Q: What surface of the target does this antibody Fv cover?

A: It covers a face of a phosphocarrier protein from Alphaproteobacteria that combines arginine-rich loops, a largely hydrophobic helical patch and an acidic C-terminal tail. All structures and binding effects here are computed, and none has been tested experimentally.

Q: The target sequence is: MPVSNTSMSPATFWADDGTAGIVDRNSPDTPKTPGAPARQVTIVNRRGLHARASAAFARAAGAFRAEITVAKDDMSVPATSIMGLMMLGAARGDSIRLEATGDDAEAALVALETLVTERFGESE

The starting binder is: VH: EVQLVQSGAEVKKPGSSVKVSCKASGGNFRDYTISWVRQAPGQGLEWMGGIYLLVMFINYAQKFQGRVTITADESTSTAYMELSSLRSEDTAVYYCAREEDGDDDYGASWGQGTLVTVSS VL: NFMLTQPHSVSESPGKTVTISCTRSSGSIDGYYVYWYQQRPGSAPTTVIYRDSKRPSGVPDRFSGSIDSSSNSASLTISGLKTEDEADYYCQSDDSTRRIQVFGGGTKLTVL

Co-folded model of the target and the binder:
């Protein structure tokens, strides 16, 4: 649920399908799967989760048999949602939390953390 | 070298719409971000919105919400900006600008501009 | 959204050095790239600085860009001023997701 929205016309985006992913921050604190693999990862590339980086992240996540979520602040999105990843607004120095379940959960987290720490292949 | 060629000047009546084209040559069109920026006479540059072609993500400035539509045609390497419900205050030169992400970013390349005059 | 504030005008004599500031109202200036554009009368803008401090091919090394995190600002410095440098100069930045772009109000440089 959005907090008291004082503006109904943000300059954020108008996507083809018109959707924006908002995860209710007031959901229970209990993890969906207690003990599920998780990682806290710091964004280190200069542009952060911009369009190209979000596309690379989503592609990498989609290669694994795992259900992966990415969270920042009060928002949680599927790792395979490019628009969701961009909506997180994760800039250099921001921390994101990755949670995974499924056959490939730990391999996916390792791969995604590596992709982030290697700056999505960008030189800065 | 990427070149951006825009459609020609237009004279429009208030309440009508204008659609400006921006044809890119060179490079890989899907790697571009195409931004639309306008400049009223004697005024500064004002960002209107942009399209991130790699992911087909479109973003608009709040000031123009509901009046501007940005589209692209990959088969012709052409981006479009349509501004509706024109007012005299929309008289301006409209520019497209092309950027790339990451290590290929050497700054924006600008089209030549399209003068749109809105008068009765 | 954030704003980028530039002085309205600056002037200086040929051969001297001028610095044009660009102050970001919210969010960290050093968390996002800053670009500088030169616009001569009747012409489209051209890039003189990209990604904070880099010069495109053909831009003289007397043009330099810098970031000052303590004042949350970027600067364009032009040394050895020439009359041909007389133009309007705009800074531009965005947020890290590139969801919006913002231009500074522009600075008219007069070379007297």
């Amino acid at each position: 649920m959005p907090v008291s929205n004082t503006s109904m016309s943000p300059a954020t985006f108008w996507a083809d399908d018109g959707t924006a992913g908002i995860v209710d921050r007031n959901s229970p604190d209990t993890p969906k799967t207690p003990g599920a693999p998780a990682r806290q990862v710091t964004i280190v590339n200069r542009r952060g989760l911009h369009a190209r980086a979000s596309a690379a992240f989503a592609r990498a996540a989609g290669a694994f048999r795992a259900e992966i979520t990415v969270a920042k602040d009060d928002m949680s999105v599927p790792a395979t949602s490019i628009m969701g990843l961009m909506m997180l607004g994760a800039a250099r120095g921001d921390s994101i939390r990755l949670e995974a379940t499924g056959d490939d959960a730990e391999a996916a987290l390792v791969a995604l953390e590596t992709l982030v720490t290697e700056r999505f292949g960008e030189s800065e | 070298e990427v070149q951006l060629v825009q459609s020609g000047a237009e004279v429009k009546k208030p309440g009508s719409s204008v659609k400006v084209s921006c044809k890119a040559s060179g490079g890989n069109f899907r790697d571009y971000t195409i931004s639309w920026v306008r400049q009223a006479p004697g005024q500064g540059l004002e960002w209107m919105g942009g399209i991130y072609l790699l992911v087909m993500f479109i973003n608009y400035a709040q000031k123009f919400q509901g009046r501007v539509t940005i589209t692209a045609d990959e088969s012709t390497s052409t981006a479009y900006m349509e501004l509706s419900s024109l007012r005299s205050e929309d008289t301006a030169v409209y520019y497209c600008a092309r950027e790339e992400d990451g290590d290929d970013d050497y700054g924006a390349s600008w089209g030549q501009g399209t003068l749109v005059t809105v008068s009765s | 959204n954030f704003m980028l504030t530039q002085p309205h005008s600056v002037s200086e004599s040929p051969g001297k050095t001028v610095t044009i500031s660009c102050t970001r109202s919210s969010g960290s200036i050093d968390g996002y790239y800053v670009y500088w554009y030169q616009q001569r009368p009747g012409s489209a803008p051209t890039t003189v600085i990209y990604r904070d401090s880099k010069r495109p091919s053909g831009v003289p090394d007397r043009f330099s860009g810098s970031i000052d995190s303590s004042s949350n600002s970027a600067s364009l410095t032009i040394s050895g001023l020439k009359t041909e440098d007389e133009a309007d100069y705009y800074c531009q930045s965005d947020d890290s997701t590139r969801r919006i772009q913002v231009f500074g109000g522009g600075t008219k440089l007069t070379v007297l």

How are residues labelled?

A: H: and L: mark the binder's heavy and light chains; target residues have no prefix. Numbering is sequential along each chain.

Q: Does the first mutation, H:p.Gly102Trp, raise, lower or preserve binding?

A: It is predicted to lower it sharply. H:Gly102, in CDR-H3, only grazes Arg47 and Glu122, and with tryptophan no reliable pose emerges. The large ring may not fit this loop. The start remains the running best.

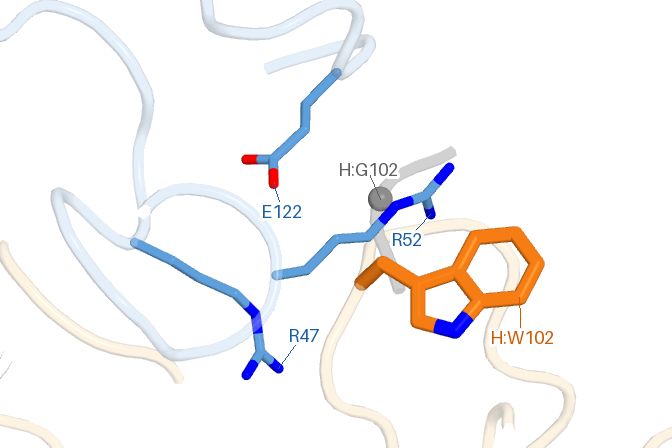
H:p.Gly102Trp near Arg47, Arg52 and Glu122, with the old residue gray, the new one orange and target residues blue. Dashes in these pictures mark polar contacts in a single prediction; the description keeps to bonds found in a majority of the models.

Q: Would H:p.Ile58Ala + H:p.Glu100Lys + L:p.Thr97Arg be preferred over the running best?

A: Yes, it is predicted to bind far better and becomes the running best. In CDR-L3, L:Thr97 rests against Gly89; arginine also reaches Ala91 and forms a salt bridge with Asp94. H:Ala58 loses a faint contact with Trp14, while H:Lys100 only skims Arg47 and Arg52. The pose shifts, and H:Asp101 gains backbone hydrogen bonds to Arg47 and His50 and a salt bridge with Arg52. L:Arg98 no longer crowds the like-charged Arg47. Better charge pairing plausibly helps, but no single mutation can take the credit.

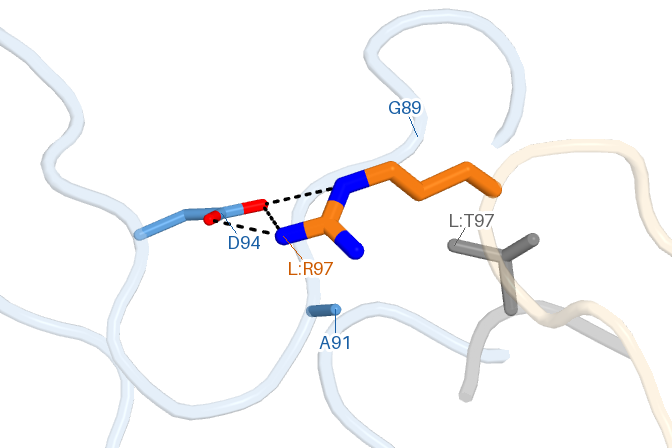
L:p.Thr97Arg with Gly89, Ala91 and Asp94, the old binder laid onto the new pose.

Q: What is the expected outcome of H:p.Tyr52Gln + H:p.Gly102Glu + L:p.Asp30Arg?

A: Binding is likely much impaired. In the running best, H:Tyr52 of CDR-H2 lies against Met86, H:Gly102 brushes Arg47 and Arg52, and the L:Asp30 backbone in CDR-L1 hydrogen-bonds to Arg92. The variant has no dependable pose, so lost aromatic packing and repulsion between arginines are only possible causes.

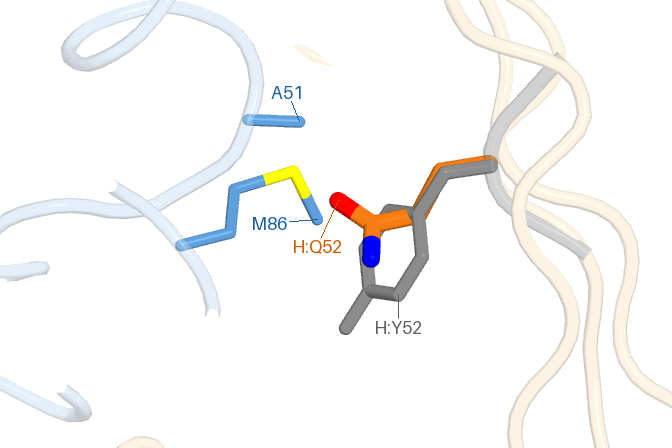
H:p.Tyr52Gln with Ala51 and Met86, the variant laid onto the earlier pose.

Q: Does H:p.Asp101Tyr + H:p.Asp103Tyr make the binder stickier?

A: No, far less sticky, by prediction. H:Asp101 ties CDR-H3 to Arg47, His50 and Arg52, while H:Asp103 hydrogen-bonds to Ser123 in the tail. Bulky, neutral tyrosines probably cannot reproduce that network, and no convincing complex results.

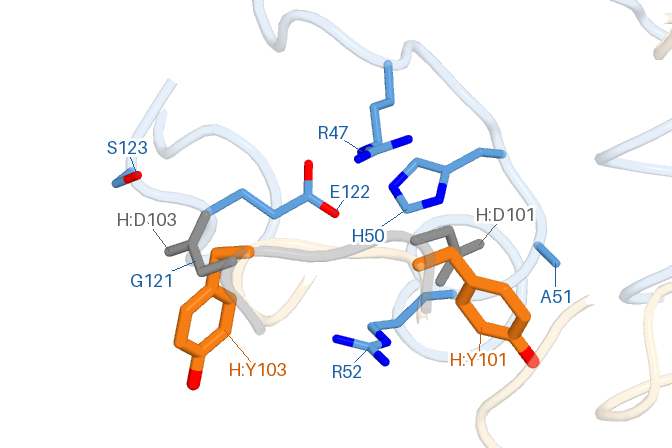
H:p.Asp101Tyr + H:p.Asp103Tyr near Arg47, His50, Arg52 and Ser123, laid onto the earlier pose.

Q: Does H:p.Asp103Thr alone raise, lower or preserve binding?

A: It greatly lowers predicted binding. The aspartate bonds to both the backbone and side chain of Ser123; with threonine, the binder's placement is uncertain. Being small and polar seems insufficient here, perhaps because the carboxylate's geometry matters.

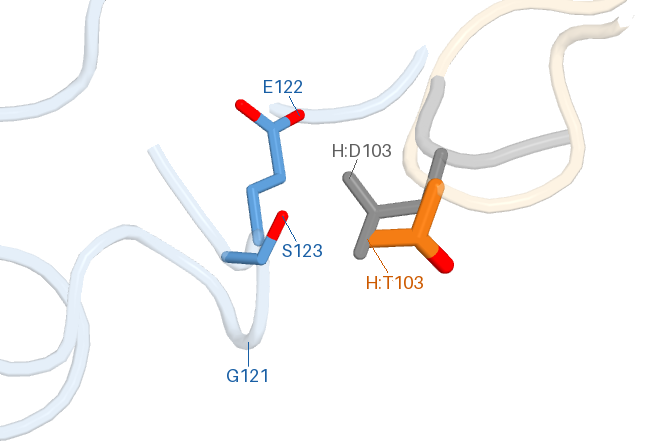
H:p.Asp103Thr beside Gly121, Glu122 and Ser123.

Q: Would L:p.Tyr35Val + L:p.Asp52Trp be preferred?

A: No, the running best is modelled to bind far better. L:Tyr35 hydrogen-bonds to Arg47, and L:Asp52 in CDR-L2 forms a salt bridge with Arg46. The variant cannot be placed with confidence, plausibly because both arginines lose a polar partner.

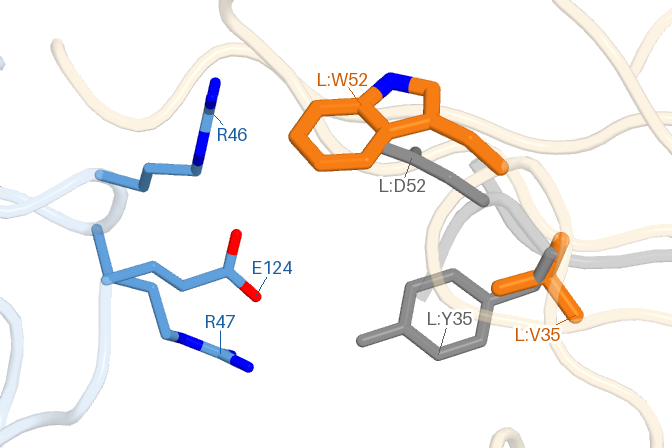
L:p.Tyr35Val + L:p.Asp52Trp with Arg46, Arg47 and Glu124.

Q: What is expected of H:p.Asp105Ala + L:p.Tyr35Ile?

A: Binding is likely impaired. Both original residues hold Arg47. Alanine reduces the H:Asp105 salt bridge to a glancing contact, and isoleucine loses the tyrosine's hydrogen bond. H:Asp101 also trades its Arg52 salt bridge and backbone bonds to Arg47 and His50 for hydrogen bonds with Arg52. This suggests that Arg47 needs its polar partners.

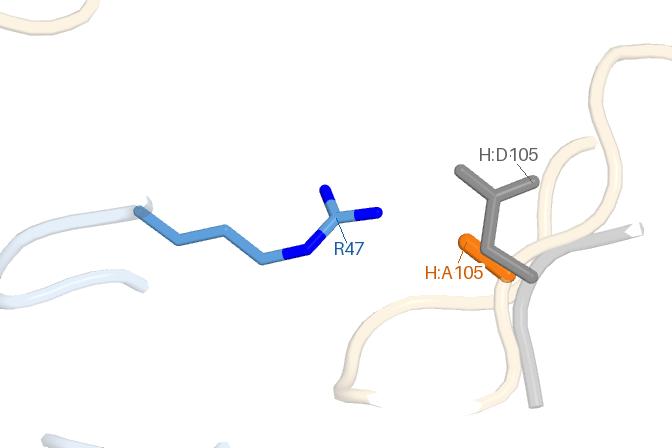
H:p.Asp105Ala with Arg47, the old binder laid onto the new pose.

Q: Does H:p.Asp104Gln make the binder stickier?

A: No, it is computed to be less sticky. H:Asp104 forms a salt bridge with Arg52, whereas neutral glutamine finds no lasting contact. H:Asp101 also loses its backbone bonds to Arg47 and His50, so the charge may help seat the whole CDR-H3 loop.

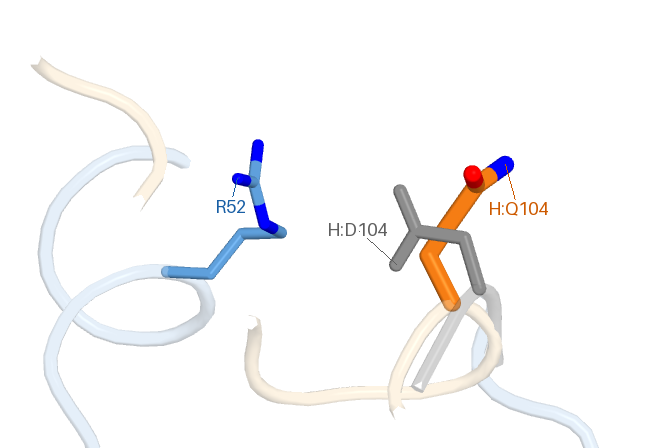
H:p.Asp104Gln beside Arg52.

Q: Does H:p.Val55Ser + L:p.Asp30Gln raise, lower or preserve binding?

A: It is expected to lower it severely. H:Val55 nestles among Ile82, Met83 and Met86, a greasy patch poorly suited to serine. L:Asp30 bonds to Arg92 through its backbone, which glutamine could in principle also do. Serine is thus the likelier cause, but the pose is unresolved and neither mutation is isolated.

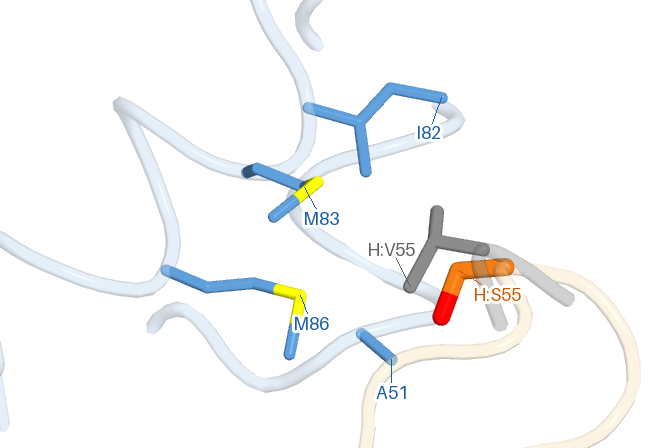
H:p.Val55Ser near Ile82, Met83 and Met86, laid onto the earlier pose.

Q: Would H:p.Tyr52Phe + H:p.Asp101Glu be preferred?

A: No, the running best is predicted to bind better. Phenylalanine keeps the Met86 contact and adds Ala51. Glutamate still bonds to His50 and reaches the backbone of Ala51 and Arg52, but lacks aspartate's Arg52 salt bridge and backbone bonds to Arg47 and His50. The pose shifts, pairing L:Asp94 with Arg47. One extra methylene may be enough to disturb the network.

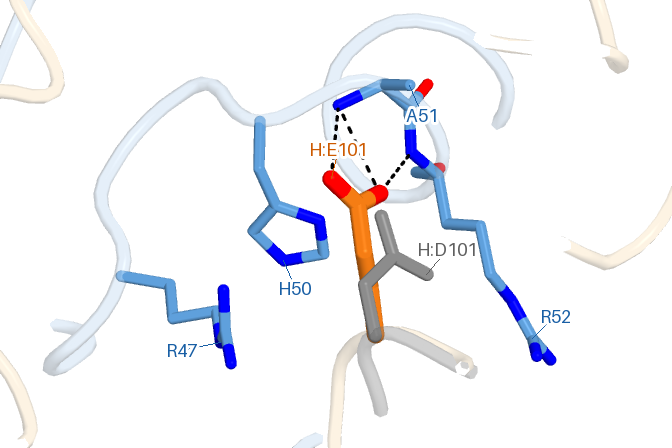
H:p.Asp101Glu with Arg47, His50, Ala51 and Arg52.

Q: What outcome is expected for H:p.Phe57Lys + H:p.Asp101Glu?

A: Binding is likely far weaker, and no trustworthy pose appears. H:Phe57 lies against Met83 and Met87, where lysine would bring a charge into hydrophobic surroundings. The previous round shares the glutamate and suffers less, which points toward lysine as an added burden.

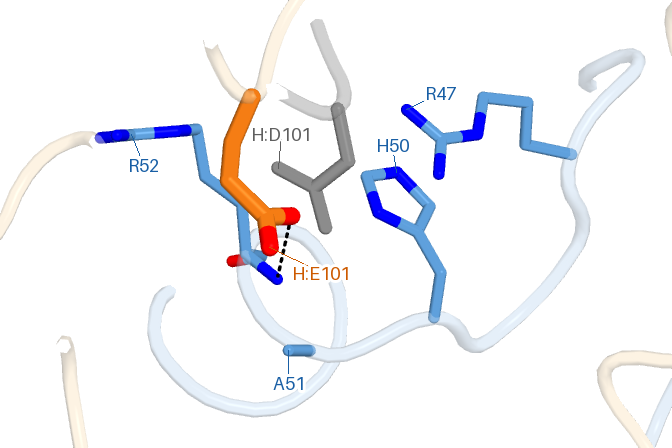
H:p.Asp101Glu among Arg47, His50, Ala51 and Arg52.

Q: Does H:p.Gly102Asp + L:p.Arg99Gln make the binder stickier?

A: No, it is modelled as about equally sticky, so the running best stays. H:Asp102 gains a salt bridge with Arg52, and the H:Asp31 backbone bonds there too. However, the shifted pose loses the H:Asp104 bridge to Arg52 and the L:Tyr35 bond to Arg47. L:Gln99, like the arginine, merely brushes Met86. Gains and losses appear to cancel.

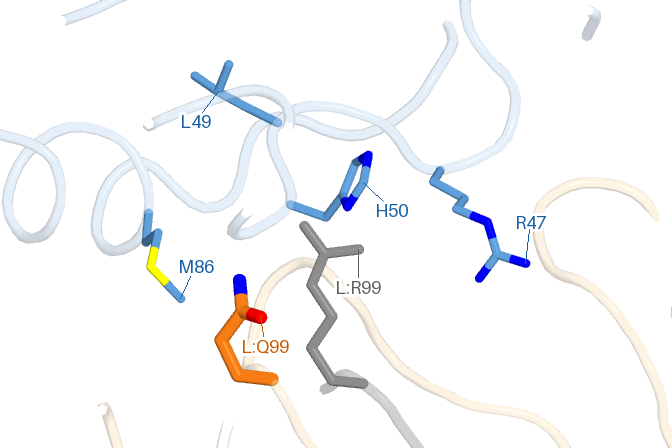
L:p.Arg99Gln near Arg47, Leu49, His50 and Met86.

Q: Does H:p.Asp31Glu + H:p.Val55Ile + H:p.Asp101Gln raise, lower or preserve binding?

A: It lowers computed binding. As the pose shifts, H:Glu31 in CDR-H1 loses a marginal Arg52 contact, and H:Ile55 keeps Ile82 and Met86 but not Met83. H:Gln101 still bonds to His50 but cannot form a salt bridge with Arg52, which may explain part of the decline.

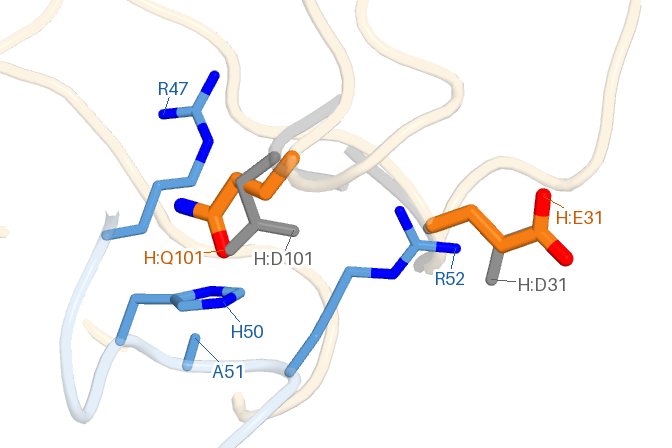
H:p.Asp31Glu + H:p.Asp101Gln with Arg47, His50, Ala51 and Arg52.

Q: Would L:p.Tyr32Asn be preferred?

A: Yes, it is predicted to bind better and is carried forward. This CDR-L1 position keeps its backbone hydrogen bond to Arg46 and gives up the tyrosine's contact with Ala91. The ring seems dispensable, but the contacts do not explain the gain.

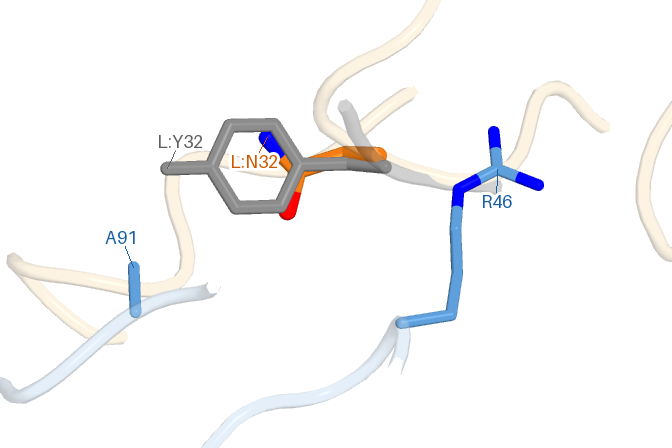
L:p.Tyr32Asn beside Arg46 and Ala91.

Q: What is expected of H:p.Gly102Asp + H:p.Asp104Trp + L:p.Arg51Asp?

A: Binding is likely much impaired, with no credible pose. Tryptophan removes the H:Asp104 charge that pairs with Arg52. L:Arg51 sits near the like-charged Arg47 but bridges to Glu124, which aspartate could repel. H:Asp102, replacing a glycine with little contact, is tolerated in an earlier combination, making the other two mutations likelier causes.

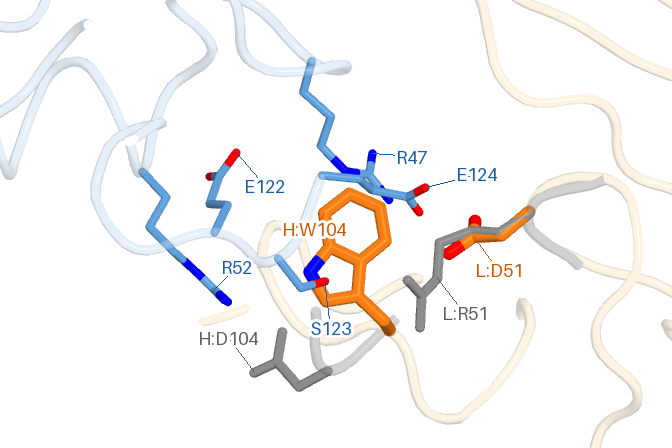
H:p.Asp104Trp + L:p.Arg51Asp near Arg47, Arg52 and Glu124, laid onto the earlier pose.

Q: Does L:p.Gly31Ser + L:p.Arg99His make the binder stickier?

A: Yes, it is predicted to be stickier and becomes the running best. L:Arg99 by now hydrogen-bonds to the backbones of Leu49 and Met86; histidine keeps the Met86 bond and also lies against that residue. L:Ser31 grazes Arg46, where glycine grazes Arg92 as well. Elsewhere, L:Arg51 loses its Glu124 bridge and L:Arg97 approaches the like-charged Lys72. The added packing may outweigh these costs, though the mutations are not separated.

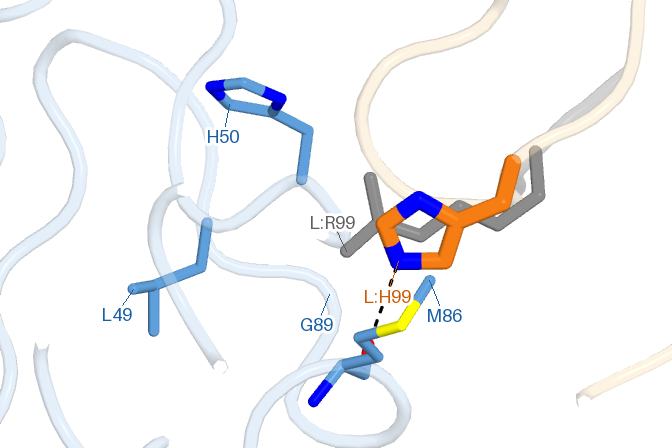
L:p.Arg99His with Leu49, His50, Met86 and Gly89.

Q: Which design ranks best overall?

A: The one carrying H:p.Ile58Ala + H:p.Glu100Lys + L:p.Gly31Ser + L:p.Tyr32Asn + L:p.Thr97Arg + L:p.Arg99His. It has a confidently modelled interface and is predicted to bind far better than the start.

Its sequence is: VH: EVQLVQSGAEVKKPGSSVKVSCKASGGNFRDYTISWVRQAPGQGLEWMGGIYLLVMFANYAQKFQGRVTITADESTSTAYMELSSLRSEDTAVYYCAREKDGDDDYGASWGQGTLVTVSS VL: NFMLTQPHSVSESPGKTVTISCTRSSGSIDSNYVYWYQQRPGSAPTTVIYRDSKRPSGVPDRFSGSIDSSSNSASLTISGLKTEDEADYYCQSDDSRRHIQVFGGGTKLTVL

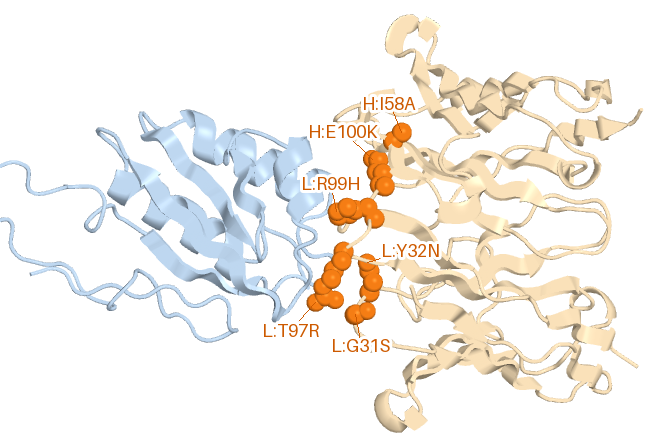
The final complex, with the target pale blue, the binder pale orange and side chains differing from the start as orange spheres.

Q: What does this target want from a binder?

A: The predictions favor acidic and polar partners for its arginines: H:Asp101 and H:Asp104 for Arg52, H:Asp105 and L:Tyr35 for Arg47, and L:Asp52 for Arg46. H:Asp101 also holds His50, while H:Asp103 and L:Tyr33 hold the tail. They favor hydrophobic side chains on the helical patch, supplied by H:Tyr52, H:Leu54, H:Val55 and H:Phe57, along with L:His99 against Met86, L:Arg97 reaching Asp94, and the smaller L:Asn32 beside Arg46.

They disfavor neutralizing or enlarging the CDR-H3 aspartates and replacing H:Gly102 with a bulky ring. Judging from combined mutations, they also disfavor polar or charged replacements for H:Val55 and H:Phe57, and hydrophobic replacements for the arginines' partners.